Scientist: Which surface of the target, a bacterial acyl dehydratase, does this 63-residue minibinder cover?

The target sequence is: MNVGDTRTLELPRISRTTLALYAGASGDHNPAHIDIDACREVGIDDVFAHGMLSMAYLGHLLTDWVPQNKIRSYSVRFAAVTPVNAEPTCRGTVVRVEGSLAHLDLTTTLPDGTVTLRGTAVVTT

The starting binder is: EDLDFLGSIAKIDIDENGNVKATLISKKGTRTKSFKAEEIEKYLKKSGLDLLEVLIVNFFKPF

Predicted complex (target, then binder):
Amino acid sequence: MNVGDTRTLELPRISRTTLALYAGASGDHNPAHIDIDACREVGIDDVFAHGMLSMAYLGHLLTDWVPQNKIRSYSVRFAAVTPVNAEPTCRGTVVRVEGSLAHLDLTTTLPDGTVTLRGTAVVTT
Amino acid sequence: EDLDFLGSIAKIDIDENGNVKATLISKKGTRTKSFKAEEIEKYLKKSGLDLLEVLIVNFFKPF
């Protein structure tokens, strides 16, 4: 890995079916991700993706890029809501290499330019 | 709305033996959970998911 190396992962549409399946698999049954009627009762127009689902997708960019046993750290800040039916793009960039460790900056971005996740990773080289 | 999650930080740290520390930093404070490598290996075999997917799906949900 060299400073400036990049990888991009374009996600398919995050459908209502995807959210339903993730709610079941994760056990995160918060109605904000499932029930449009519950959302509207509190002034939200529609359901939105679990933050942890978005973290899982950005993590997939990382595990596609490097062997799992070389990942030492993965961190994200949840910066904005991912709406249902969004088509996010995950991106990673090597920003620093120190000895056997590479430091990556990670983002997930909506087509309108909104950054939903900002993250970092540390991997061994 | 329940956007308390916005601004939160989730972190996964993995040591050389495969032991994991998962941390959630939110408005409600910092919560940490630790998992042994053998526990994670069991979930990997059952699920067919990769390491980060397993950790996120199975170990952050209590947060």
């Amino acid at each position: 890995m060299n400073v400036g190396d990049t990888r991009t992962l374009e996600l398919p549409r995050i459908s209502r079916t995807t959210l339903a399946l993730y709610a079941g698999a994760s056990g995160d049954h918060n109605p904000a991700h499932i029930d449009i009627d519950a959302c509207r009762e509190v002034g939200i127009d529609d359901v939105f993706a679990h933050g942890m689902l978005s973290m899982a997708y950005l993590g997939h960019l990382l595990t596609d890029w490097v062997p799992q046993n070389k990942i030492r750290s993965y961190s994200v800040r949840f910066a904005a809501v991912t709406p249902v039916n969004a088509e996010p793009t995950c991106r990673g960039t090597v920003v620093r290499v120190e000895g056997s460790l590479a430091h990556l900056d990670l983002t997930t971005t909506l087509p309108d330019g909104t950054v939903t996740l900002r993250g970092t990773a540390v991997v061994t080289t | 709305e329940d956007l308390d999650f916005l601004g939160s930080i989730a972190k996964i740290d993995i040591d050389e033996n495969g032991n994991v520390k998962a941390t959630l930093i939110s408005k409600k404070g910092t919560r940490t959970k630790s998992f042994k490598a053998e526990e994670i290996e069991k979930y990997l075999k059952k699920s067919g998911l990769d390491l980060l997917e397993v950790l996120i799906v199975n170990f952050f949900k209590p947060f």

Colleague: It covers an exposed strand edge and the neighbouring helices and loops. All structures and outcomes here are computed predictions, not measurements, and real binding may differ. The binder's first strand pairs with the target's backbone from R72 to F78. Its second helix rests against target M52, M55 and T63, while its opening loop reaches target F48 and V81.

Scientist: What happens with G to N at position 7 and K to R at position 11?

Colleague: The mutant ranks about level with the start, which we keep. Both positions lie in the first strand. N7 retains glycine's backbone hydrogen bond to target F78, and R11 lies against target S75 as lysine does, so the pairing looks undisturbed.

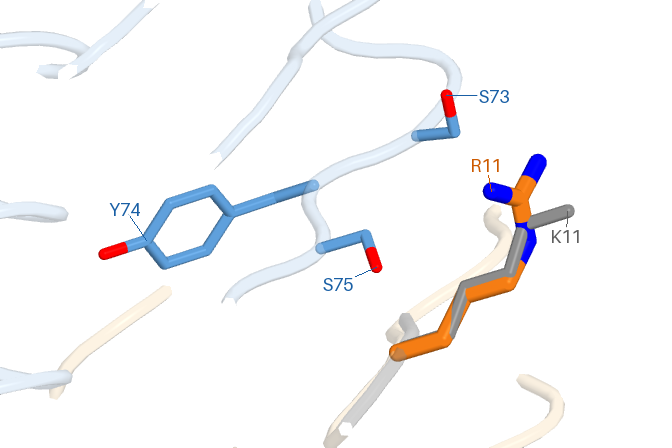
K to R at position 11, with the old side chain gray, the new one orange, and target S73, Y74 and S75 blue. Dashes in these pictures mark polar contacts in a single prediction; some don't hold up in repeat predictions, and the text doesn't count them.

Scientist: And I to L at position 12?

Colleague: The ranking holds steady. Either hydrophobic isomer touches target M55 and pairs with the backbone of target Y74. Binder F60 also reaches M55, without evident benefit.

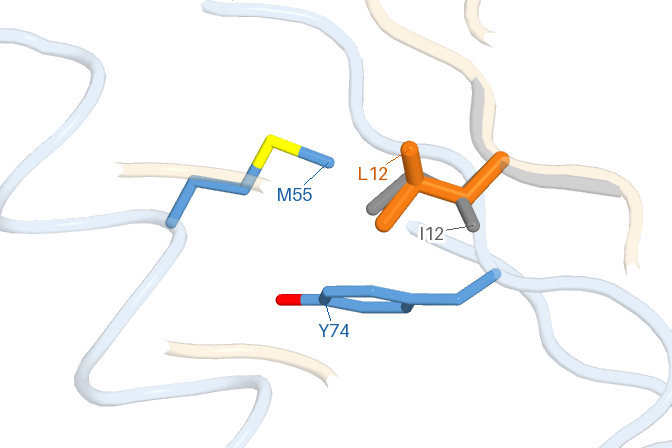
I to L at position 12, beside target M55 and Y74.

Scientist: What about K to R at position 11, L to M at position 44 and F to Q at position 63?

Colleague: This mutant ranks higher and becomes the best design so far. R11 still meets target S75, M44 in the first helix now grazes target Q68, and position 63 has no lasting contact either way. Binder D50 loses its hydrogen bond to target H60. These contacts don't explain the gain, and no single mutation can take credit.

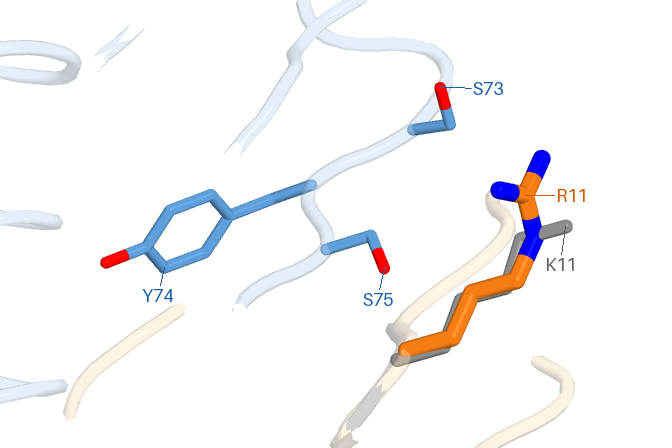
K to R at position 11, alongside target S73, Y74 and S75.

Scientist: From there, what of L to M at position 3, L to R at position 6 and I to V at position 14?

Colleague: It is roughly a tie, so none is kept. In the opening loop, M3 adds target A32 to its contact with F48, while R6 keeps target A80 but loses V81. The shorter V14 holds target R72 but misses I71. Gains and losses may cancel.

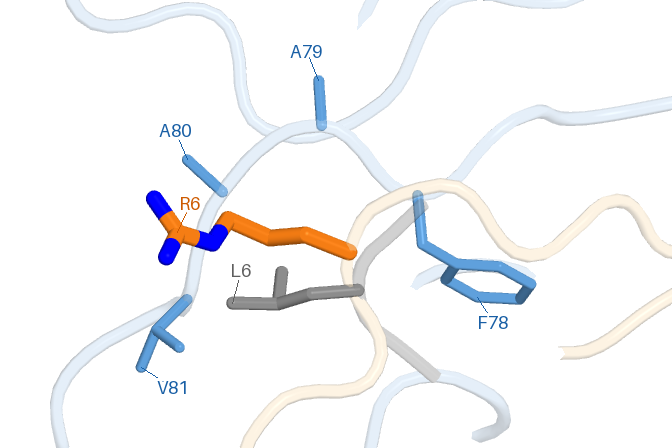
L to R at position 6, near target F78, A79, A80 and V81.

Scientist: How does D to P at position 2 fare?

Colleague: It ranks higher and is carried forward. D2 has no stable contact in the design being mutated, whereas proline rests on target I44. Binder L3 also gains I44, and binder F5 trades target M52 for F48 and V81. A rigid, uncharged residue plausibly settles the loop against this hydrophobic patch.

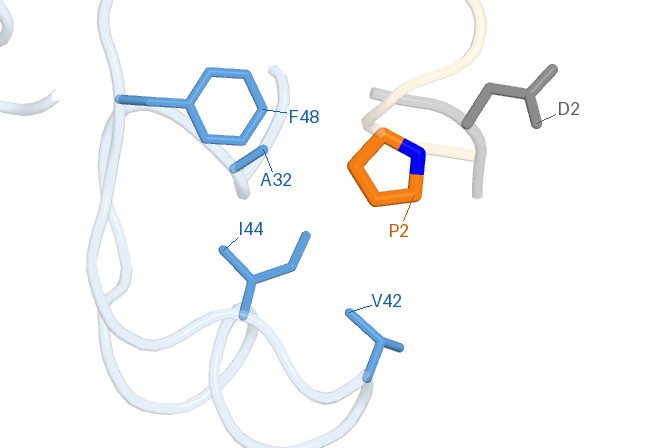
D to P at position 2, with target A32, V42, I44 and F48.

Scientist: What about F to L at position 35, L to V at position 51 and P to H at position 62?

Colleague: The ranking barely moves. Position 35, in the third strand, stays off the target. V51, in the second helix, preserves leucine's contacts with target Q68, while H62 in the tail gives up proline's contacts with target G27 and D28. Elsewhere, binder D50 gains packing on target T63, and binder I14 loses it on target I71 and R72.

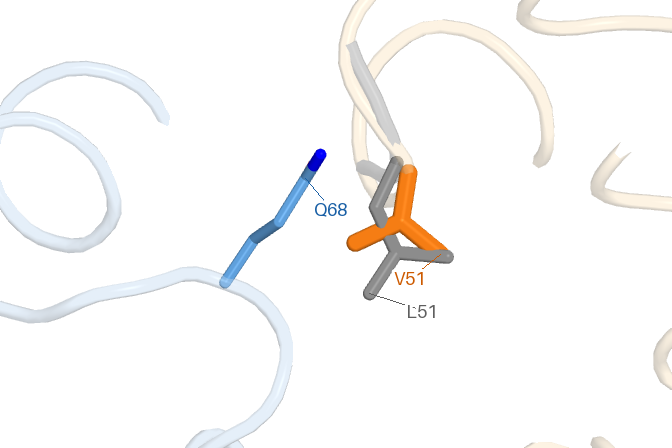
L to V at position 51, next to target Q68.

Scientist: And N to K at position 17 with P to H at position 62?

Colleague: There is no clear change. Loop position 17 engages nothing on the target with either residue, and H62 only brushes target G27 and D28, where proline sits more closely.

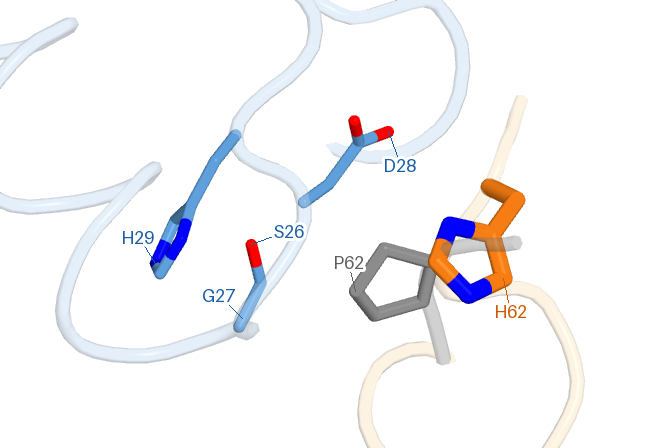
P to H at position 62, near target S26, G27, D28 and H29.

Scientist: What does P to H at position 62 do alone?

Colleague: It also ranks level. Histidine just skims target D28, and binder E53 loses its hydrogen bond and packing with target H60. Proline's contacts therefore seem dispensable.

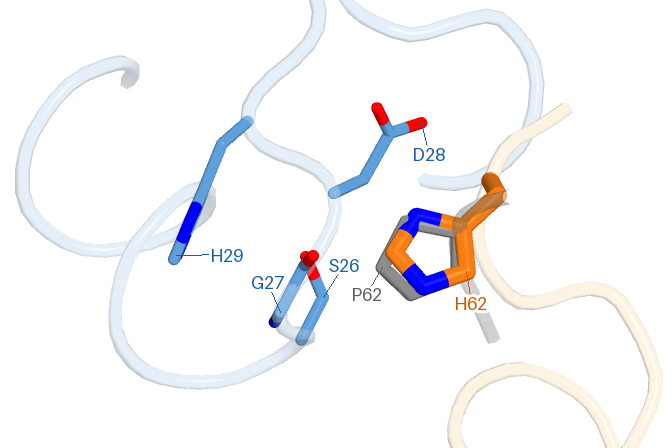
P to H at position 62, with the target stretch from S26 to H29.

Scientist: Suppose K to P at position 61 accompanies P to H at position 62?

Colleague: The rank is again about the same. Position 61 swaps a faint touch on target S26 for one on target M52. H62 now lies against target G27 and D28, binder Q63 makes backbone hydrogen bonds to target D28 and G51, and binder D50 leans on target T63. Extra contacts from a potentially flexible tail need not improve a design.

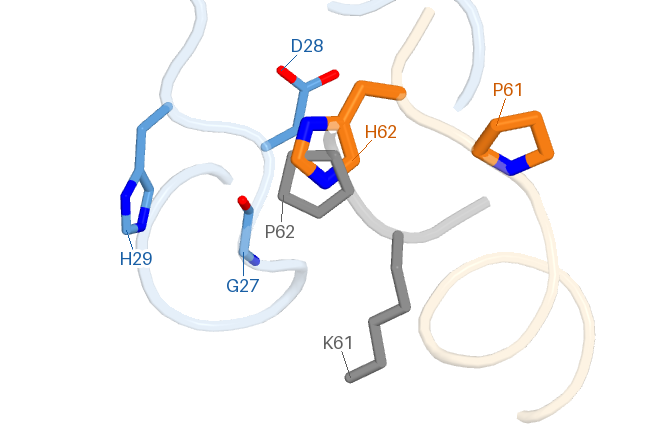
P to H at position 62 and K to P at position 61, with the old binder overlaid on the new pose beside target G27, D28 and H29.

Scientist: What about S to D at position 26, K to S at position 36 and L to V at position 51?

Colleague: This mutant matches the best design so far without replacing it. Binder loop positions 26 and 36 stay outside the interface, which may be why the more negative charge is tolerated. V51 keeps target Q68. Binder D50 gains some packing, while binder I14 and E53 lose some.

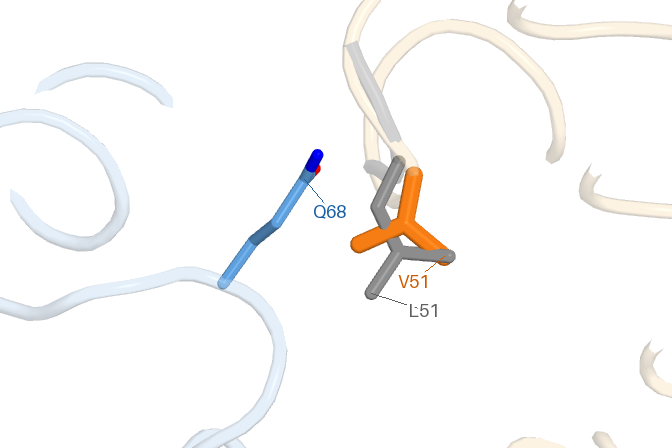
L to V at position 51, shown with target Q68.

Scientist: And K to E at position 46?

Colleague: The ranking is essentially unchanged. This reverses a charge on the first helix, where neither side chain has a persistent contact with the target.

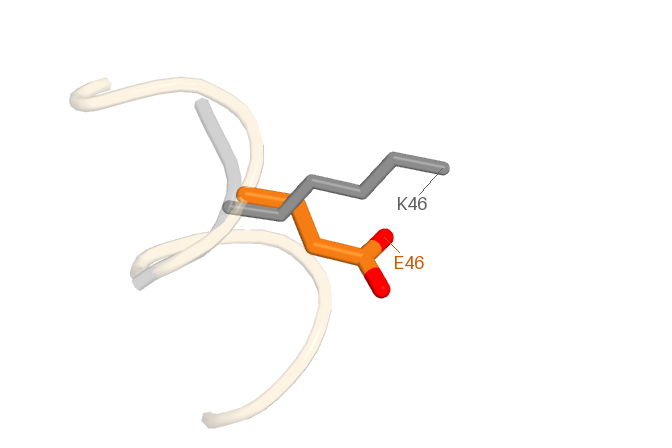
K to E at position 46, with no target residue close enough to draw.

Scientist: How does L to V at position 51 do by itself?

Colleague: It comes out even, so leucine stays. Both residues touch target Q68 and hydrogen-bond to it through their backbone, which should not require a long side chain. Binder D50 gains packing on target T63, while binder I14 releases target I71 and binder E53 releases target H60.

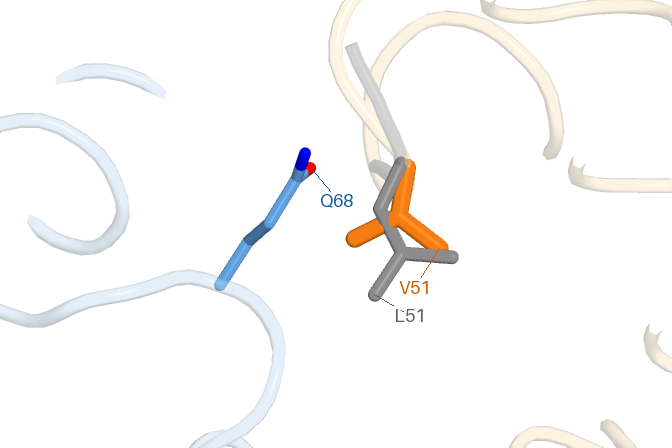
L to V at position 51, beside target Q68.

Scientist: What about F to Y at position 5, L to H at position 51 and E to L at position 53?

Colleague: That mutant ranks lower and is dropped. Y5 keeps target F48, G51 and F78 but loses V81. H51 retains the contacts with target Q68. In the second helix, L53 meets target A56 in place of glutamate's hydrogen bond and packing with target H60. Added polarity at 5 or 51, or the loss of glutamate, could be responsible, although other mutants lose that H60 bond without penalty.

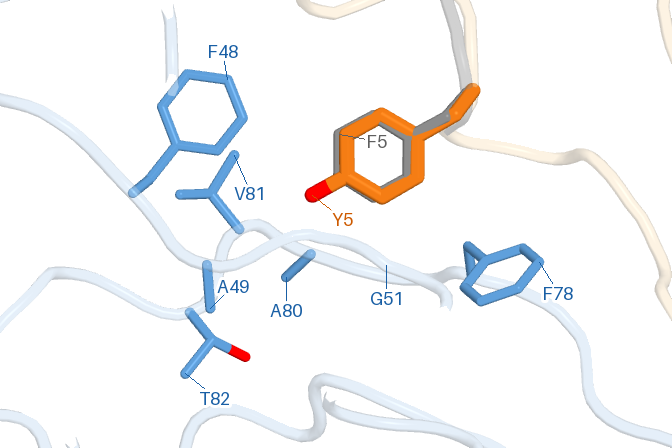
F to Y at position 5, among target residues including F48, G51, F78 and V81.

Scientist: And V to A at position 20 with K to E at position 46?

Colleague: The pair ranks higher, and both are kept. Neither position contacts the target, before or after. However, binder D50 gains a hydrogen bond to target H60 and packing on T63, binder F5 shifts from target F48 and V81 back to M52, and binder I14 loses packing on target R72. Since E46 alone makes no difference, A20 seems to matter, by itself or with E46. A smaller side chain in the second strand may adjust how the fold sits on the target.

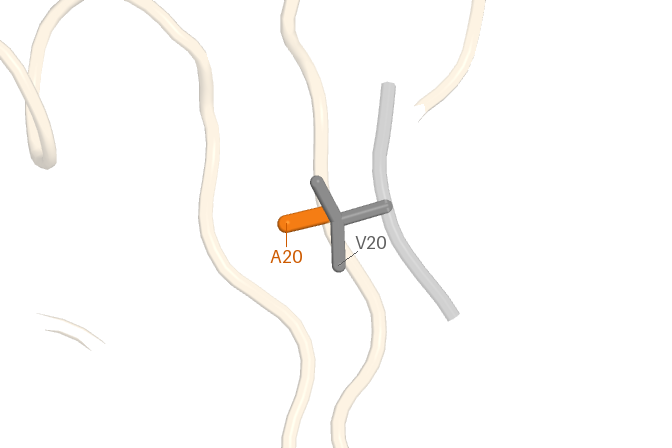
V to A at position 20, with no target residue near enough to show.

Scientist: What comes of F to Y at position 5 and S to V at position 8?

Colleague: The rank stays about where it is. Y5 exchanges target M52 for F48, and V8 adds packing on target F78 while keeping its backbone bond there. Binder L6 loses target V81. Tyrosine is tolerated here, so it is not clearly to blame for the earlier drop.

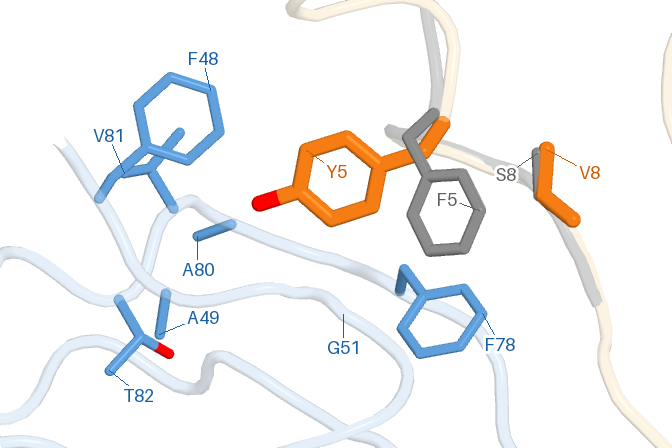
F to Y at position 5 and S to V at position 8, near target F48, G51, F78 and V81.

Scientist: What about P to F at position 2, G to N at position 7 and E to D at position 41?

Colleague: It ranks neither clearly higher nor lower. The large F2 ring keeps target I44 and F48 and spreads onto P31, A32, A38, C39 and V42. Like glycine, N7 hydrogen-bonds to target R77 and F78, and position 41 in the first helix remains off the interface. The contacts don't explain why the wider coverage brings no gain.

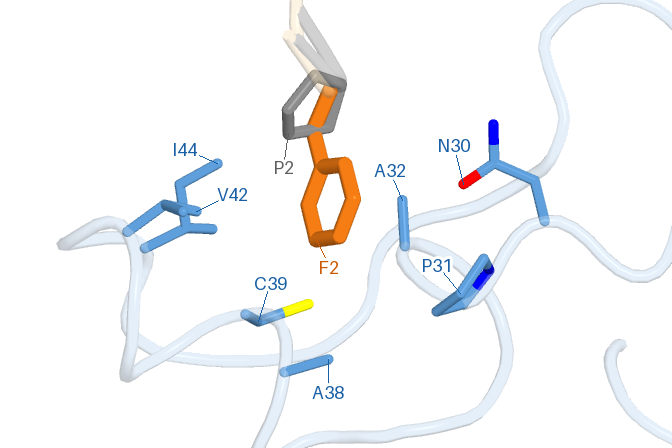
P to F at position 2, with target residues including P31, A32, V42 and I44.

Scientist: And D to L at position 50?

Colleague: The two rank alike, so aspartate stays. In this loop before the second helix, leucine cannot make aspartate's hydrogen bonds to target H60 and T63, but it rests against T63 and Q68. Binder E53 picks up a hydrogen bond to H60, which may compensate.

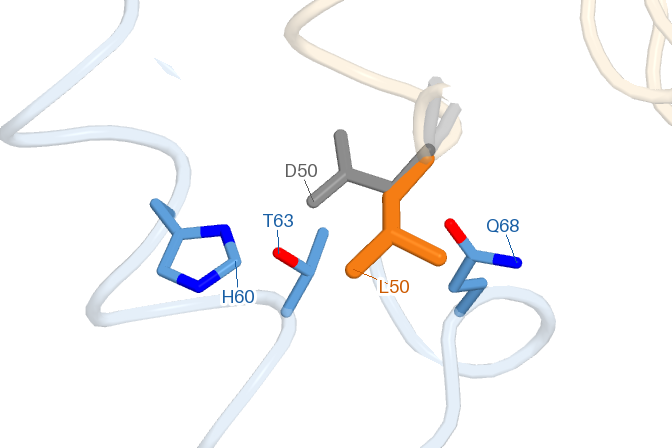
D to L at position 50, beside target H60, T63 and Q68.

Scientist: Which design is best overall?

Colleague: The one carrying P2, R11, A20, M44, E46 and Q63. It ranks far higher than the start, and its interface is predicted with confidence.

Its sequence is: EPLDFLGSIARIDIDENGNAKATLISKKGTRTKSFKAEEIEKYMKESGLDLLEVLIVNFFKPQ

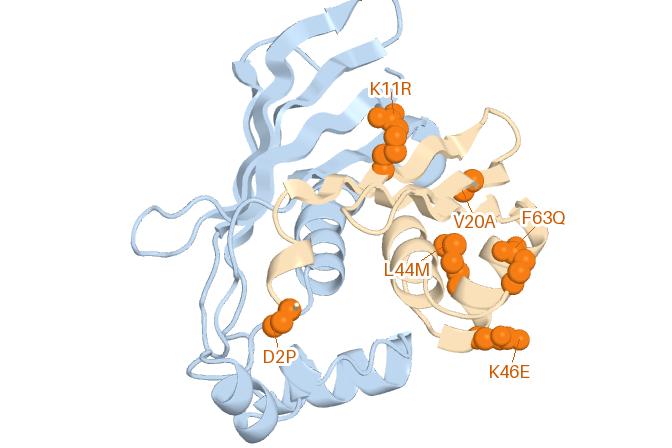
The whole final complex, with the target pale blue, the binder pale orange, and side chains that differ from the start as orange spheres.

Scientist: So what does this target want from a binder?

Colleague: The predictions favor a strand, binder positions 7 to 14, whose backbone pairs with target R72 to F78. Hydrophobic side chains surround that pairing: binder A10, I12, I56 and F59 cover the patch at target M52 and M55, and binder L52 sits against target L62, T63 and Y74. They also favor a nonpolar opening loop, with proline rather than aspartate at position 2, L3 by target I44 and F48, and an aromatic ring at 5 against target F78.

Position 50 accepts aspartate or leucine, 51 accepts leucine or valine, and a small residue at 20 appears to help indirectly. The combination to avoid is Y5 with H51 and L53. Adding contacts for their own sake, through the tail or a bulkier residue at 2, brings no predicted advantage in these mutants.